# A nanobody against an Aminiphilus cell division protein

The target is a cell division protein from Aminiphilus, or possibly one domain of it.

Target sequence: MDERTYETLVLGTRLFIDLWSVKGFVPVNCEHPEDVRTVWSRLVEERVAFILVEEGWFERLPHPVKQRIHHMGRPVWVPFPDMKLRED

Starting nanobody, numbered sequentially along the chain: QVQLQESGGGLVAAGGSLRLSCAASGNTFGILIMGWYRQAPGKERELVASIVGKNNAFYADSVKGRFTISRDNAKNTVYLAMASLKPEDTAVYYCAAGTPGALLGYFRDSELYDYWGQGTQVTVSS

Computed backbone of the complex, before any changes:
């Protein structure tokens, strides 16, 4: 597929999703990482290329899910901290 | 803000190898994506390779298998190892860096990158 059909999703807490959806990322509502299975089919749709994910949210995913993400190779999950708050 | 400085360009015979480096300095917090673009005379600037985070590399079809992008996060430096060079690889090579916005264009929309280097010339003689 060419780049015109690809989607870039965003996952995280509501605040993270709202911040990045303003910039054009497509929100997926799953505030609790333990519920990721309920949205999994959306996350792995063929046209999804990237998932921008709040770092803390991503780290709380069950280890088997993280292993599956790594093994699949696509979509590429991209953990990102909140730049505006910067870590203490 | 962030300054990008390329190095490693030059003249090389076809079939040869070069390694480009791009060092980022300044406030590099939040730089998620780094990559290489090139522009040959009379042509549009085109993606060569991008790296997201530490290990997720993406390549233009024309360089796949010949070029390797890598990143040293400790020095905020990205590298492009170029092998099996062809005269068609002759171009000015530009380093680019950005926040997550660059993902939205699948690395091909140069306006989504926040920072650019000045470029380094690569010339491949036949």
């Amino acid at each position: 597929m060419d780049e015109r059909t690809y989607e870039t999703l965003v996952l995280g807490t509501r605040l993270f999703i709202d911040l990045w959806s303003v910039k054009g990322f497509v929100p997926v509502n799953c505030e609790h990482p333990e519920d990721v299975r309920t949205v999994w089919s959306r996350l792995v749709e063929e046209r999804v290329a990237f998932i921008l994910v709040e770092e803390g949210w991503f780290e709380r995913l069950p280890h088997p899910v993280k292993q599956r993400i790594h093994h699949m190779g696509r979509p590429v999950w991209v953990p990102f901290p909140d730049m505006k708050l910067r870590e203490d | 803000q962030v300054q990008l400085q390329e190095s490693g360009g030059g003249l090389v015979a076809a079939g040869g190898s070069l390694r480009l480096s791009c060092a980022a300095s300044g406030n590099t917090f939040g730089i998620l994506i780094m990559g290489w673009y090139r522009q040959a005379p009379g042509k549009e600037r085109e993606l060569v390779a991008s790296i997201v985070g530490k290990n997720n590399a993406f390549y233009a079809d024309s360089v796949k298998g010949r070029f390797t992008i890598s990143r040293d996060n400790a020095k905020n430096t990205v590298y492009l190892a170029m092998a099996s060079l062809k005269p068609e690889d002759t171009a000015v090579y530009y380093c680019a860096a950005g926040t997550p916005g660059a993902l939205l264009g699948y690395f091909r929309d140069s306006e989504l990158y926040d920072y650019w280097g000045q470029g380094t010339q690569v010339t491949v003689s036949s």

All structures and changes in binding described here are predictions, not measurements.

## Round 1

The binder receives two substitutions: isoleucine 33 to valine in CDR1 and tyrosine 106 to methionine in CDR3. Ile33 has no lasting contact with the target, while Tyr106 rests against the target's Glu3, Tyr6, Ala49 and Phe50.

The variant is predicted to hold the target about as tightly as the starting sequence, which remains the working design. Val33 also stays clear of the target, and Met106 keeps Ala49 and Phe50 but loses Glu3 and Tyr6. A flexible hydrophobic chain seems an adequate substitute for the ring.

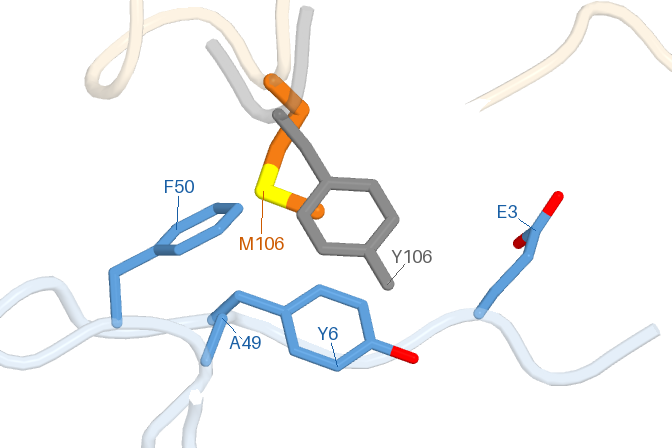
Tyrosine 106 to methionine near target Glu3, Tyr6, Ala49 and Phe50, with the old side chain gray, the new one orange and target residues blue. Only one of the repeated predictions is pictured each time, with dashes for its possible hydrogen bonds; the text goes by what most predictions agree on, which may be fewer bonds.

## Round 2

In CDR2, phenylalanine 58 changes to isoleucine. The original ring lies against the target's Phe50, a strand residue.

The substitution compromises predicted affinity and is dropped. No reliable bound arrangement emerges, but a plausible explanation is that branched isoleucine cannot reproduce the broad contact between two aromatic rings.

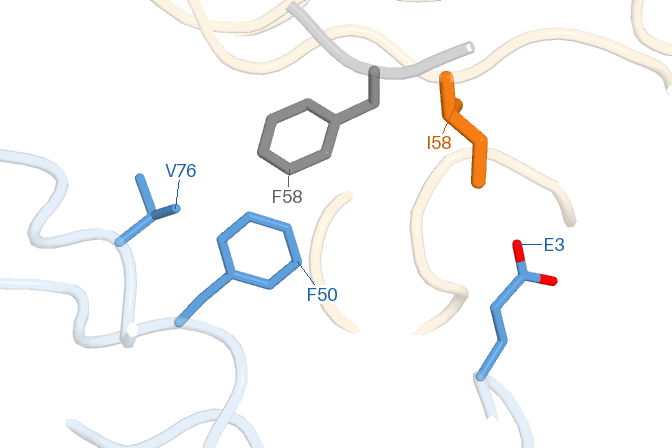
Phenylalanine 58 to isoleucine, with target Glu3, Phe50 and Val76.

## Round 3

Phenylalanine 58 to isoleucine is combined with tyrosine 106 to methionine. Both original rings touch the target's Phe50, and Tyr106 also reaches Glu3, Tyr6 and Ala49.

Placed in the working design, the pair shifts predicted binding sharply for the worse and is discarded. The binder's position is uncertain. Since the loss exceeds that from Ile58 alone, methionine may be less acceptable once another ring beside Phe50 is gone.

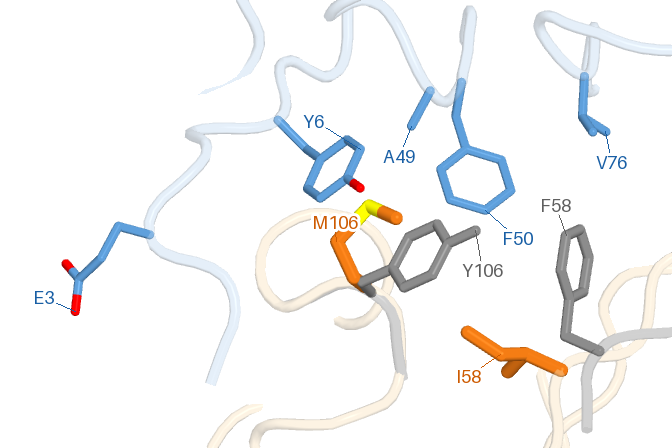
Tyrosine 106 to methionine and phenylalanine 58 to isoleucine, with target Glu3, Tyr6, Ala49, Phe50 and Val76.

## Round 4

This round changes phenylalanine 58 to leucine and, in CDR3, leucine 103 to isoleucine. Both residues contact the target's Phe50, and Leu103 also meets its Phe25.

The variant is expected to hold the target far more loosely, so the working design stands. There is no dependable model of the complex. Losing a ring could matter, as could moving the branch at 103 closer to the backbone, and the effects cannot be separated.

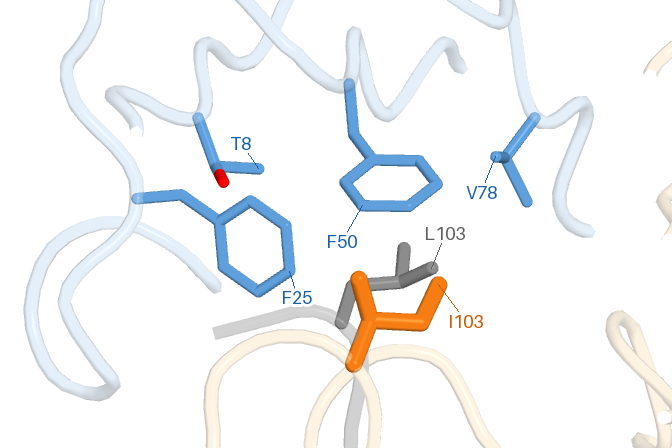
Leucine 103 to isoleucine, with target Thr8, Phe25, Phe50 and Val78.

## Round 5

Leucine 32 to valine, in CDR1, accompanies tyrosine 106 to methionine. Leu32 sits on the target's strand residues Val78 and Phe80, and Tyr106 on its Glu3, Tyr6, Ala49 and Phe50.

The substitutions leave predicted affinity about the same and are not adopted. Val32 retains both partners, and Met106 touches Tyr6 and Phe50. The binder's Val52 trades its contact with the target's Val78 for one with Phe50. Position 32 apparently tolerates a shorter hydrophobic side chain.

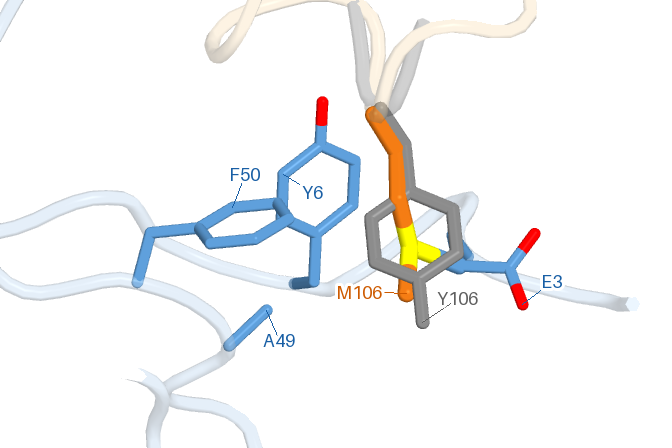
Tyrosine 106 to methionine, with target Glu3, Tyr6, Ala49 and Phe50.

## Round 6

Both substitutions fall in CDR3: proline 100 to leucine and tyrosine 106 to serine. Pro100 nestles against the target's Trp20, Leu52 and Phe80, while Tyr106 covers the patch around its Ala49 and Phe50.

Together they shift computed binding very unfavorably, and neither is kept. The complex cannot be modelled with confidence. Leucine removes proline's restraint on the backbone and serine removes hydrophobic surface, so either could contribute.

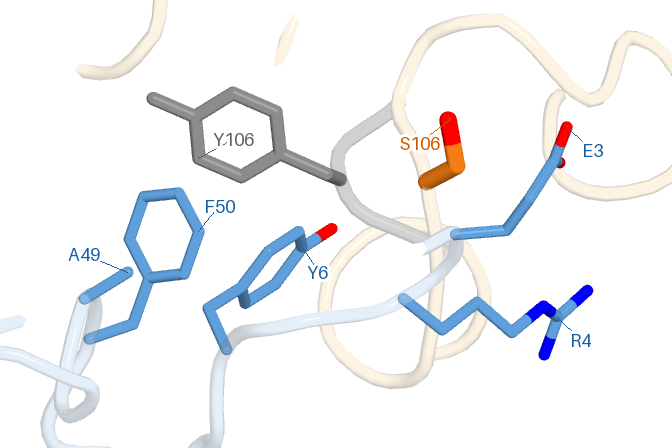
Tyrosine 106 to serine, with target Glu3, Arg4, Tyr6, Ala49 and Phe50.

## Round 7

Phenylalanine 29 to leucine, in CDR1, is paired with leucine 104 to tyrosine, in CDR3. Phe29 contacts the target's Met83 and Arg86, and Leu104 its Thr8, Gly24 and Phe25.

The predicted hold is much looser than that of the working design, and the pair is set aside. With no trustworthy placement, the cause is open: tyrosine may fit poorly against the Gly24 loop, or leucine may cover Met83 less well.

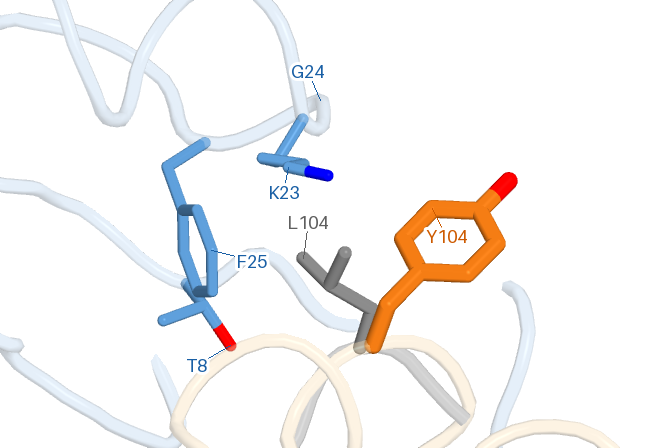
Leucine 104 to tyrosine, with target Thr8, Lys23, Gly24 and Phe25.

## Round 8

The substitutions are glycine 30 to histidine, in CDR1, and phenylalanine 58 to leucine. Gly30 only grazes the target's Phe80, whereas Phe58 leans on its Phe50.

The pair lowers predicted affinity and is not retained. His30 still just brushes Phe80, and Leu58 makes no persistent contact with the target. Losing the Phe50 contact is a likely cause, consistent with round 2, although histidine may share the responsibility.

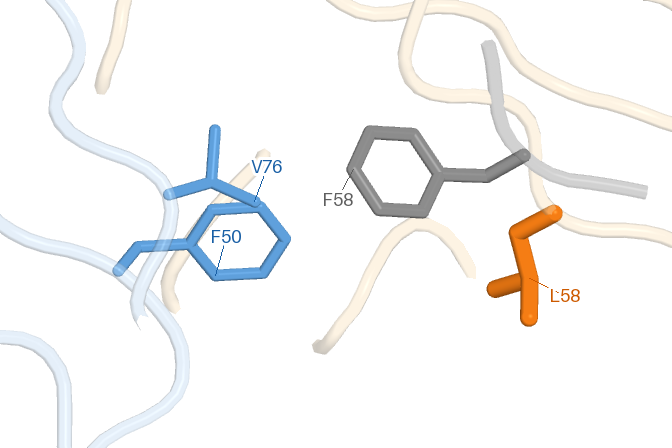
Phenylalanine 58 to leucine, with target Phe50 and Val76.

## Round 9

Neighboring CDR3 residues change: leucine 104 to valine and glycine 105 to threonine. Leu104 lies against the target's Thr8, Gly24 and Phe25, and Gly105 has no regular partner.

In the working design, these substitutions shift predicted binding strongly downward, and both are abandoned. The bound geometry is unresolved. Valine may be too short, or threonine may prevent a backbone turn that glycine allows.

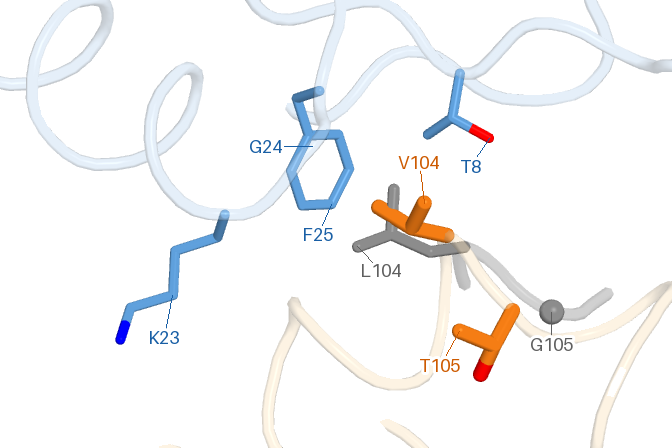
Leucine 104 to valine and glycine 105 to threonine, with target Thr8, Lys23, Gly24 and Phe25.

## Round 10

Glycine 30 to alanine joins leucine 104 to proline. Gly30 skims the target's Phe80, and Leu104 meets its Thr8, Gly24 and Phe25.

The binder is predicted to grip the target far more weakly, leaving the working design unchanged. No convincing complex emerges. Proline could distort CDR3, and the losses with tyrosine, valine and proline together suggest that leucine's shape suits position 104, though each came with a second substitution.

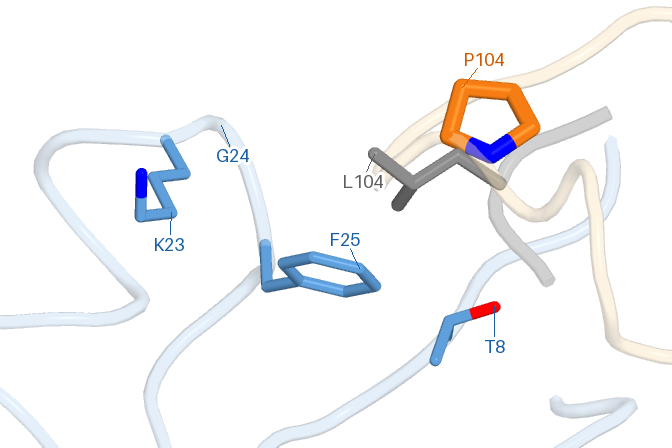
Leucine 104 to proline, with target Thr8, Lys23, Gly24 and Phe25.

## Round 11

This round tests phenylalanine 58 to tyrosine with glycine 101 to tryptophan, in CDR3. Phe58 adjoins the target's Phe50, and Gly101 lightly touches its Phe25.

The combination severely compromises computed affinity and is discarded. The binder cannot be placed reliably. Tryptophan may crowd a spot where glycine already reaches the target, so the result does not establish whether position 58 can accept a hydroxyl.

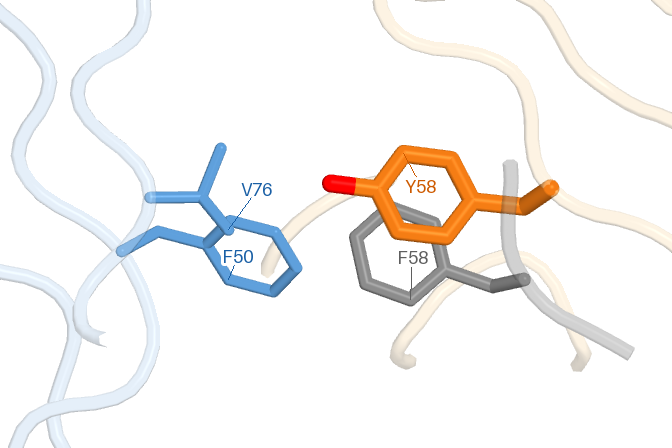
Phenylalanine 58 to tyrosine, with target Phe50 and Val76.

## Round 12

Tyrosine 106 to serine is tested alone, replacing the ring that contacts the target's Glu3, Tyr6, Ala49 and Phe50.

The substitution shifts predicted binding unfavorably and is not carried forward. Ser106 has no sustained contact with the target. Comparison with methionine suggests that this position needs length and hydrophobic surface, which a short hydroxyl-bearing side chain cannot supply.

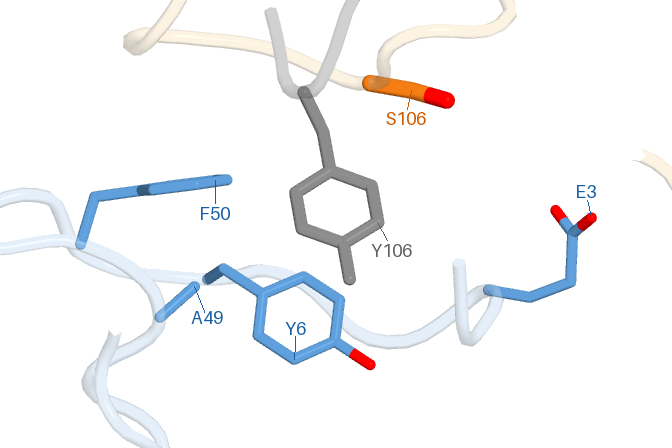
Tyrosine 106 to serine, with target Glu3, Tyr6, Ala49 and Phe50.

## Round 13

Phenylalanine 29 changes to asparagine. The original ring rests on Met83 and Arg86, near the target's C terminus.

The variant is expected to hold the target more loosely, and Phe29 stays. Its binding arrangement is uncertain, but a small polar amide is probably a poor replacement for a broad nonpolar face against methionine.

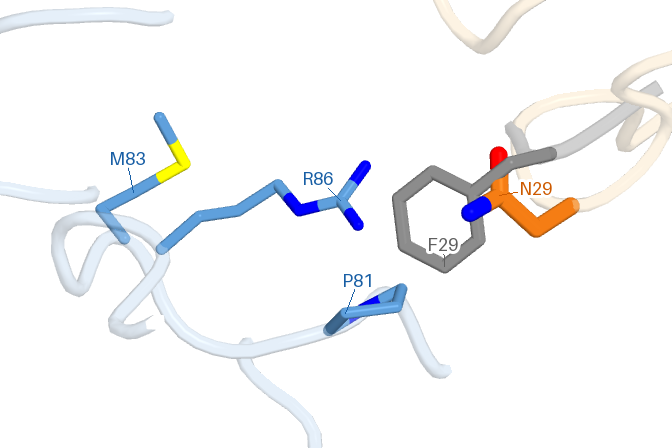
Phenylalanine 29 to asparagine, with target Pro81, Met83 and Arg86.

## Round 14

The single substitution is proline 100 to isoleucine. Pro100 contacts the target where Trp20, on a helix, meets the strand residues Leu52 and Phe80.

The change greatly reduces predicted affinity and is dropped. No well-defined complex results. Isoleucine is hydrophobic too, so the loss probably reflects proline's compact shape or its control of the CDR3 backbone.

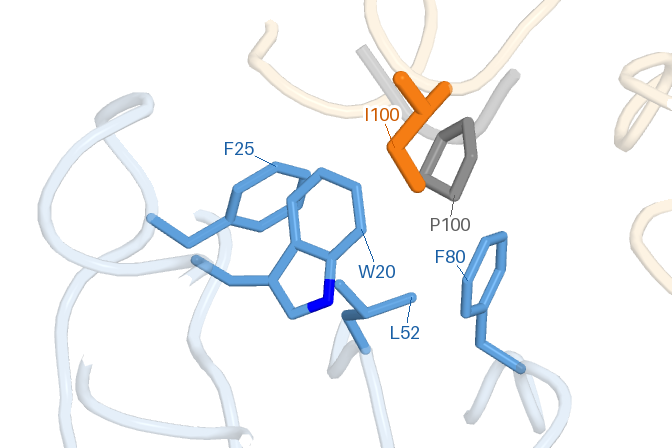
Proline 100 to isoleucine, with target Trp20, Phe25, Leu52 and Phe80.

## Round 15

Leucine 103 changes to tyrosine. The leucine touches the rings of the target's Phe25 and Phe50.

Placed in the working design, tyrosine shifts modelled binding far in the unfavorable direction and is not kept. Its own contacts cannot be established. Given the earlier loss with the isoleucine-containing pair, this site may require leucine's particular shape, with neither a larger ring nor different branching fitting well.

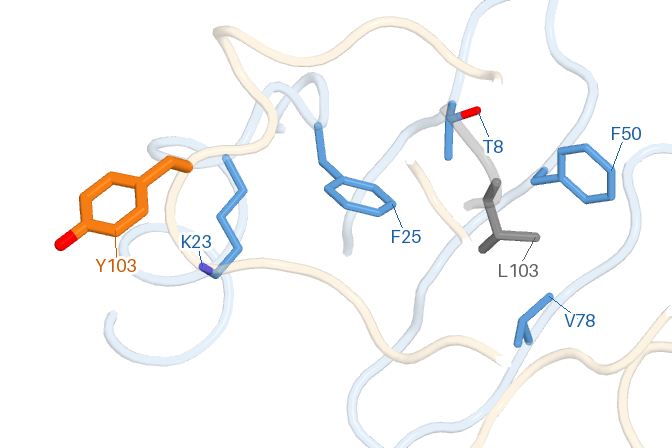
Leucine 103 to tyrosine, laid onto the earlier design's pose, with target Thr8, Lys23, Phe25, Phe50 and Val78.

## Round 16

Proline 100 to tryptophan comes with tyrosine 106 to valine. Pro100 sits against the target's Trp20, Leu52 and Phe80, and Tyr106 against its Glu3, Tyr6, Ala49 and Phe50.

The predicted hold on the target is far looser, and the working design is retained. The model gives no dependable contacts. Tryptophan may overfill proline's site, as leucine and isoleucine may also do, while valine may lack the reach needed at 106.

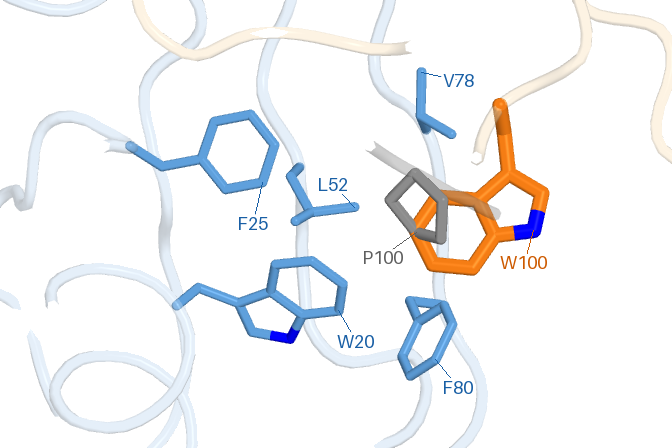
Proline 100 to tryptophan, with target Trp20, Phe25, Leu52, Val78 and Phe80.

## Round 17

In CDR3, phenylalanine 107 changes to leucine. Phe107 is another of the binder's residues touching the target's Phe50.

The substitution greatly boosts predicted affinity, and this variant becomes the working design. Leu107 still contacts Phe50. Elsewhere, the binder's Leu103 now rests against the target's Thr8 and forms a backbone hydrogen bond to it, while the binder's Phe29 loses the target's Arg86. The smaller side chain may let CDR3 settle more closely, producing a benefit several residues from the substitution.

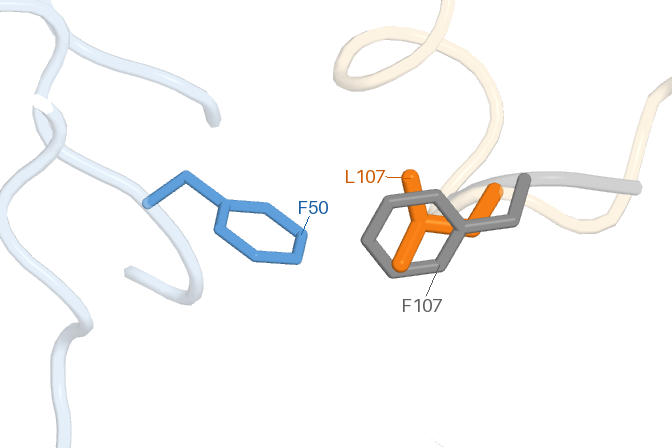
Phenylalanine 107 to leucine, with target Phe50.

## Round 18

The new working design receives phenylalanine 58 to leucine and leucine 107 to tyrosine. Both outgoing residues contact the target's Phe50.

The pair shifts predicted binding steeply downward and is discarded, leaving Phe58 and Leu107 in place. No credible bound structure emerges. Removing the ring at 58 and restoring one at 107 each runs against earlier preferences, so the two positions are probably not interchangeable despite sharing a partner.

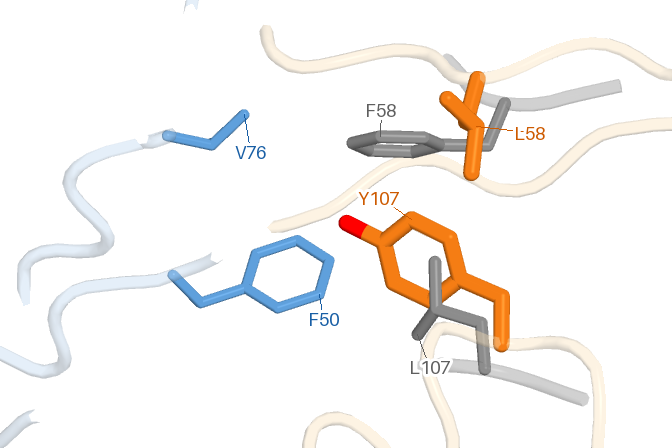
Phenylalanine 58 to leucine and leucine 107 to tyrosine, with target Phe50 and Val76.

## Round 19

Isoleucine 33 to valine and tyrosine 106 to methionine return, now alongside Leu107. Ile33 has no lasting target contact, and Tyr106 here touches the target's Tyr6, Ala49 and Phe50.

The binder is predicted to hold the target more tightly than the working design does, and both substitutions are kept. Met106 preserves tyrosine's partners, Val33 remains out of contact, and the binder's Leu103 loses a contact with the target's Val78. These contacts do not explain the gain, and neither substitution can be credited alone. Because the same pair was neutral in round 1, its benefit appears to depend on Leu107.

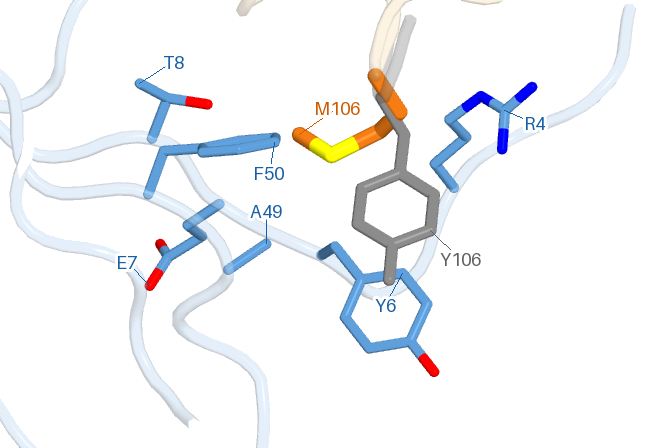
Tyrosine 106 to methionine, with target Arg4, Tyr6, Glu7, Thr8, Ala49 and Phe50.

## The final design

The best design overall carries isoleucine 33 to valine, tyrosine 106 to methionine and phenylalanine 107 to leucine. Its predicted binding is far better than the starting nanobody's, and its interface is modelled with confidence.

Final sequence: QVQLQESGGGLVAAGGSLRLSCAASGNTFGILVMGWYRQAPGKERELVASIVGKNNAFYADSVKGRFTISRDNAKNTVYLAMASLKPEDTAVYYCAAGTPGALLGMLRDSELYDYWGQGTQVTVSS

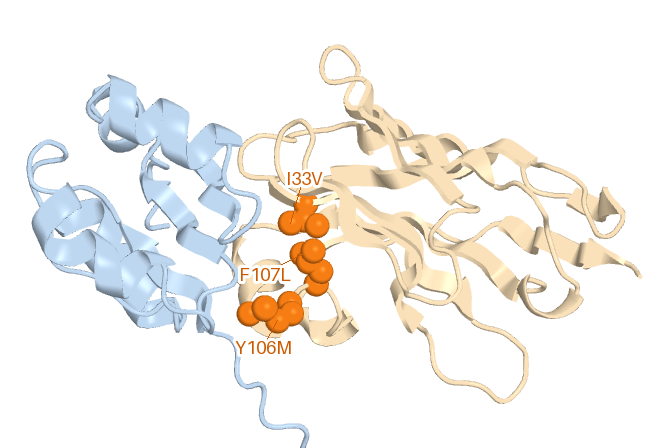
The final complex, with the target pale blue, the binder pale orange and the side chains that differ from the start shown as orange spheres.

## What this target wants from a binder

The predictions favor a closely fitted, largely hydrophobic surface around the target's Phe50, supplied by the binder's Phe58, Leu103, Met106 and Leu107. They favor a ring at 58 but leucine over phenylalanine at 107. Position 106 does best with a long, largely nonpolar side chain reaching the target's Tyr6 and Ala49, with methionine preferred in the company of Val33 and Leu107.

Elsewhere in CDR3, the predictions favor Pro100 against the target's Trp20, Leu52 and Phe80, and leucines at 103 and 104 against its Phe25, with the backbone of 103 hydrogen bonded to its Thr8. In CDR1, they favor Phe29 against the target's Met83, and leucine or valine at 32 against its Val78 and Phe80. The binder's Val52 and Asn56 touch the target's Val78 and Val76, respectively, but remain untested.

The clearest choices to avoid are isoleucine at 58 or 100, tyrosine at 103, and small polar residues at 29 or 106. Replacing Leu104 or the binder's glycines at 30, 101 and 105 also looks risky, although that evidence comes only from paired substitutions. Throughout, the predictions favor a matching shape over added bulk.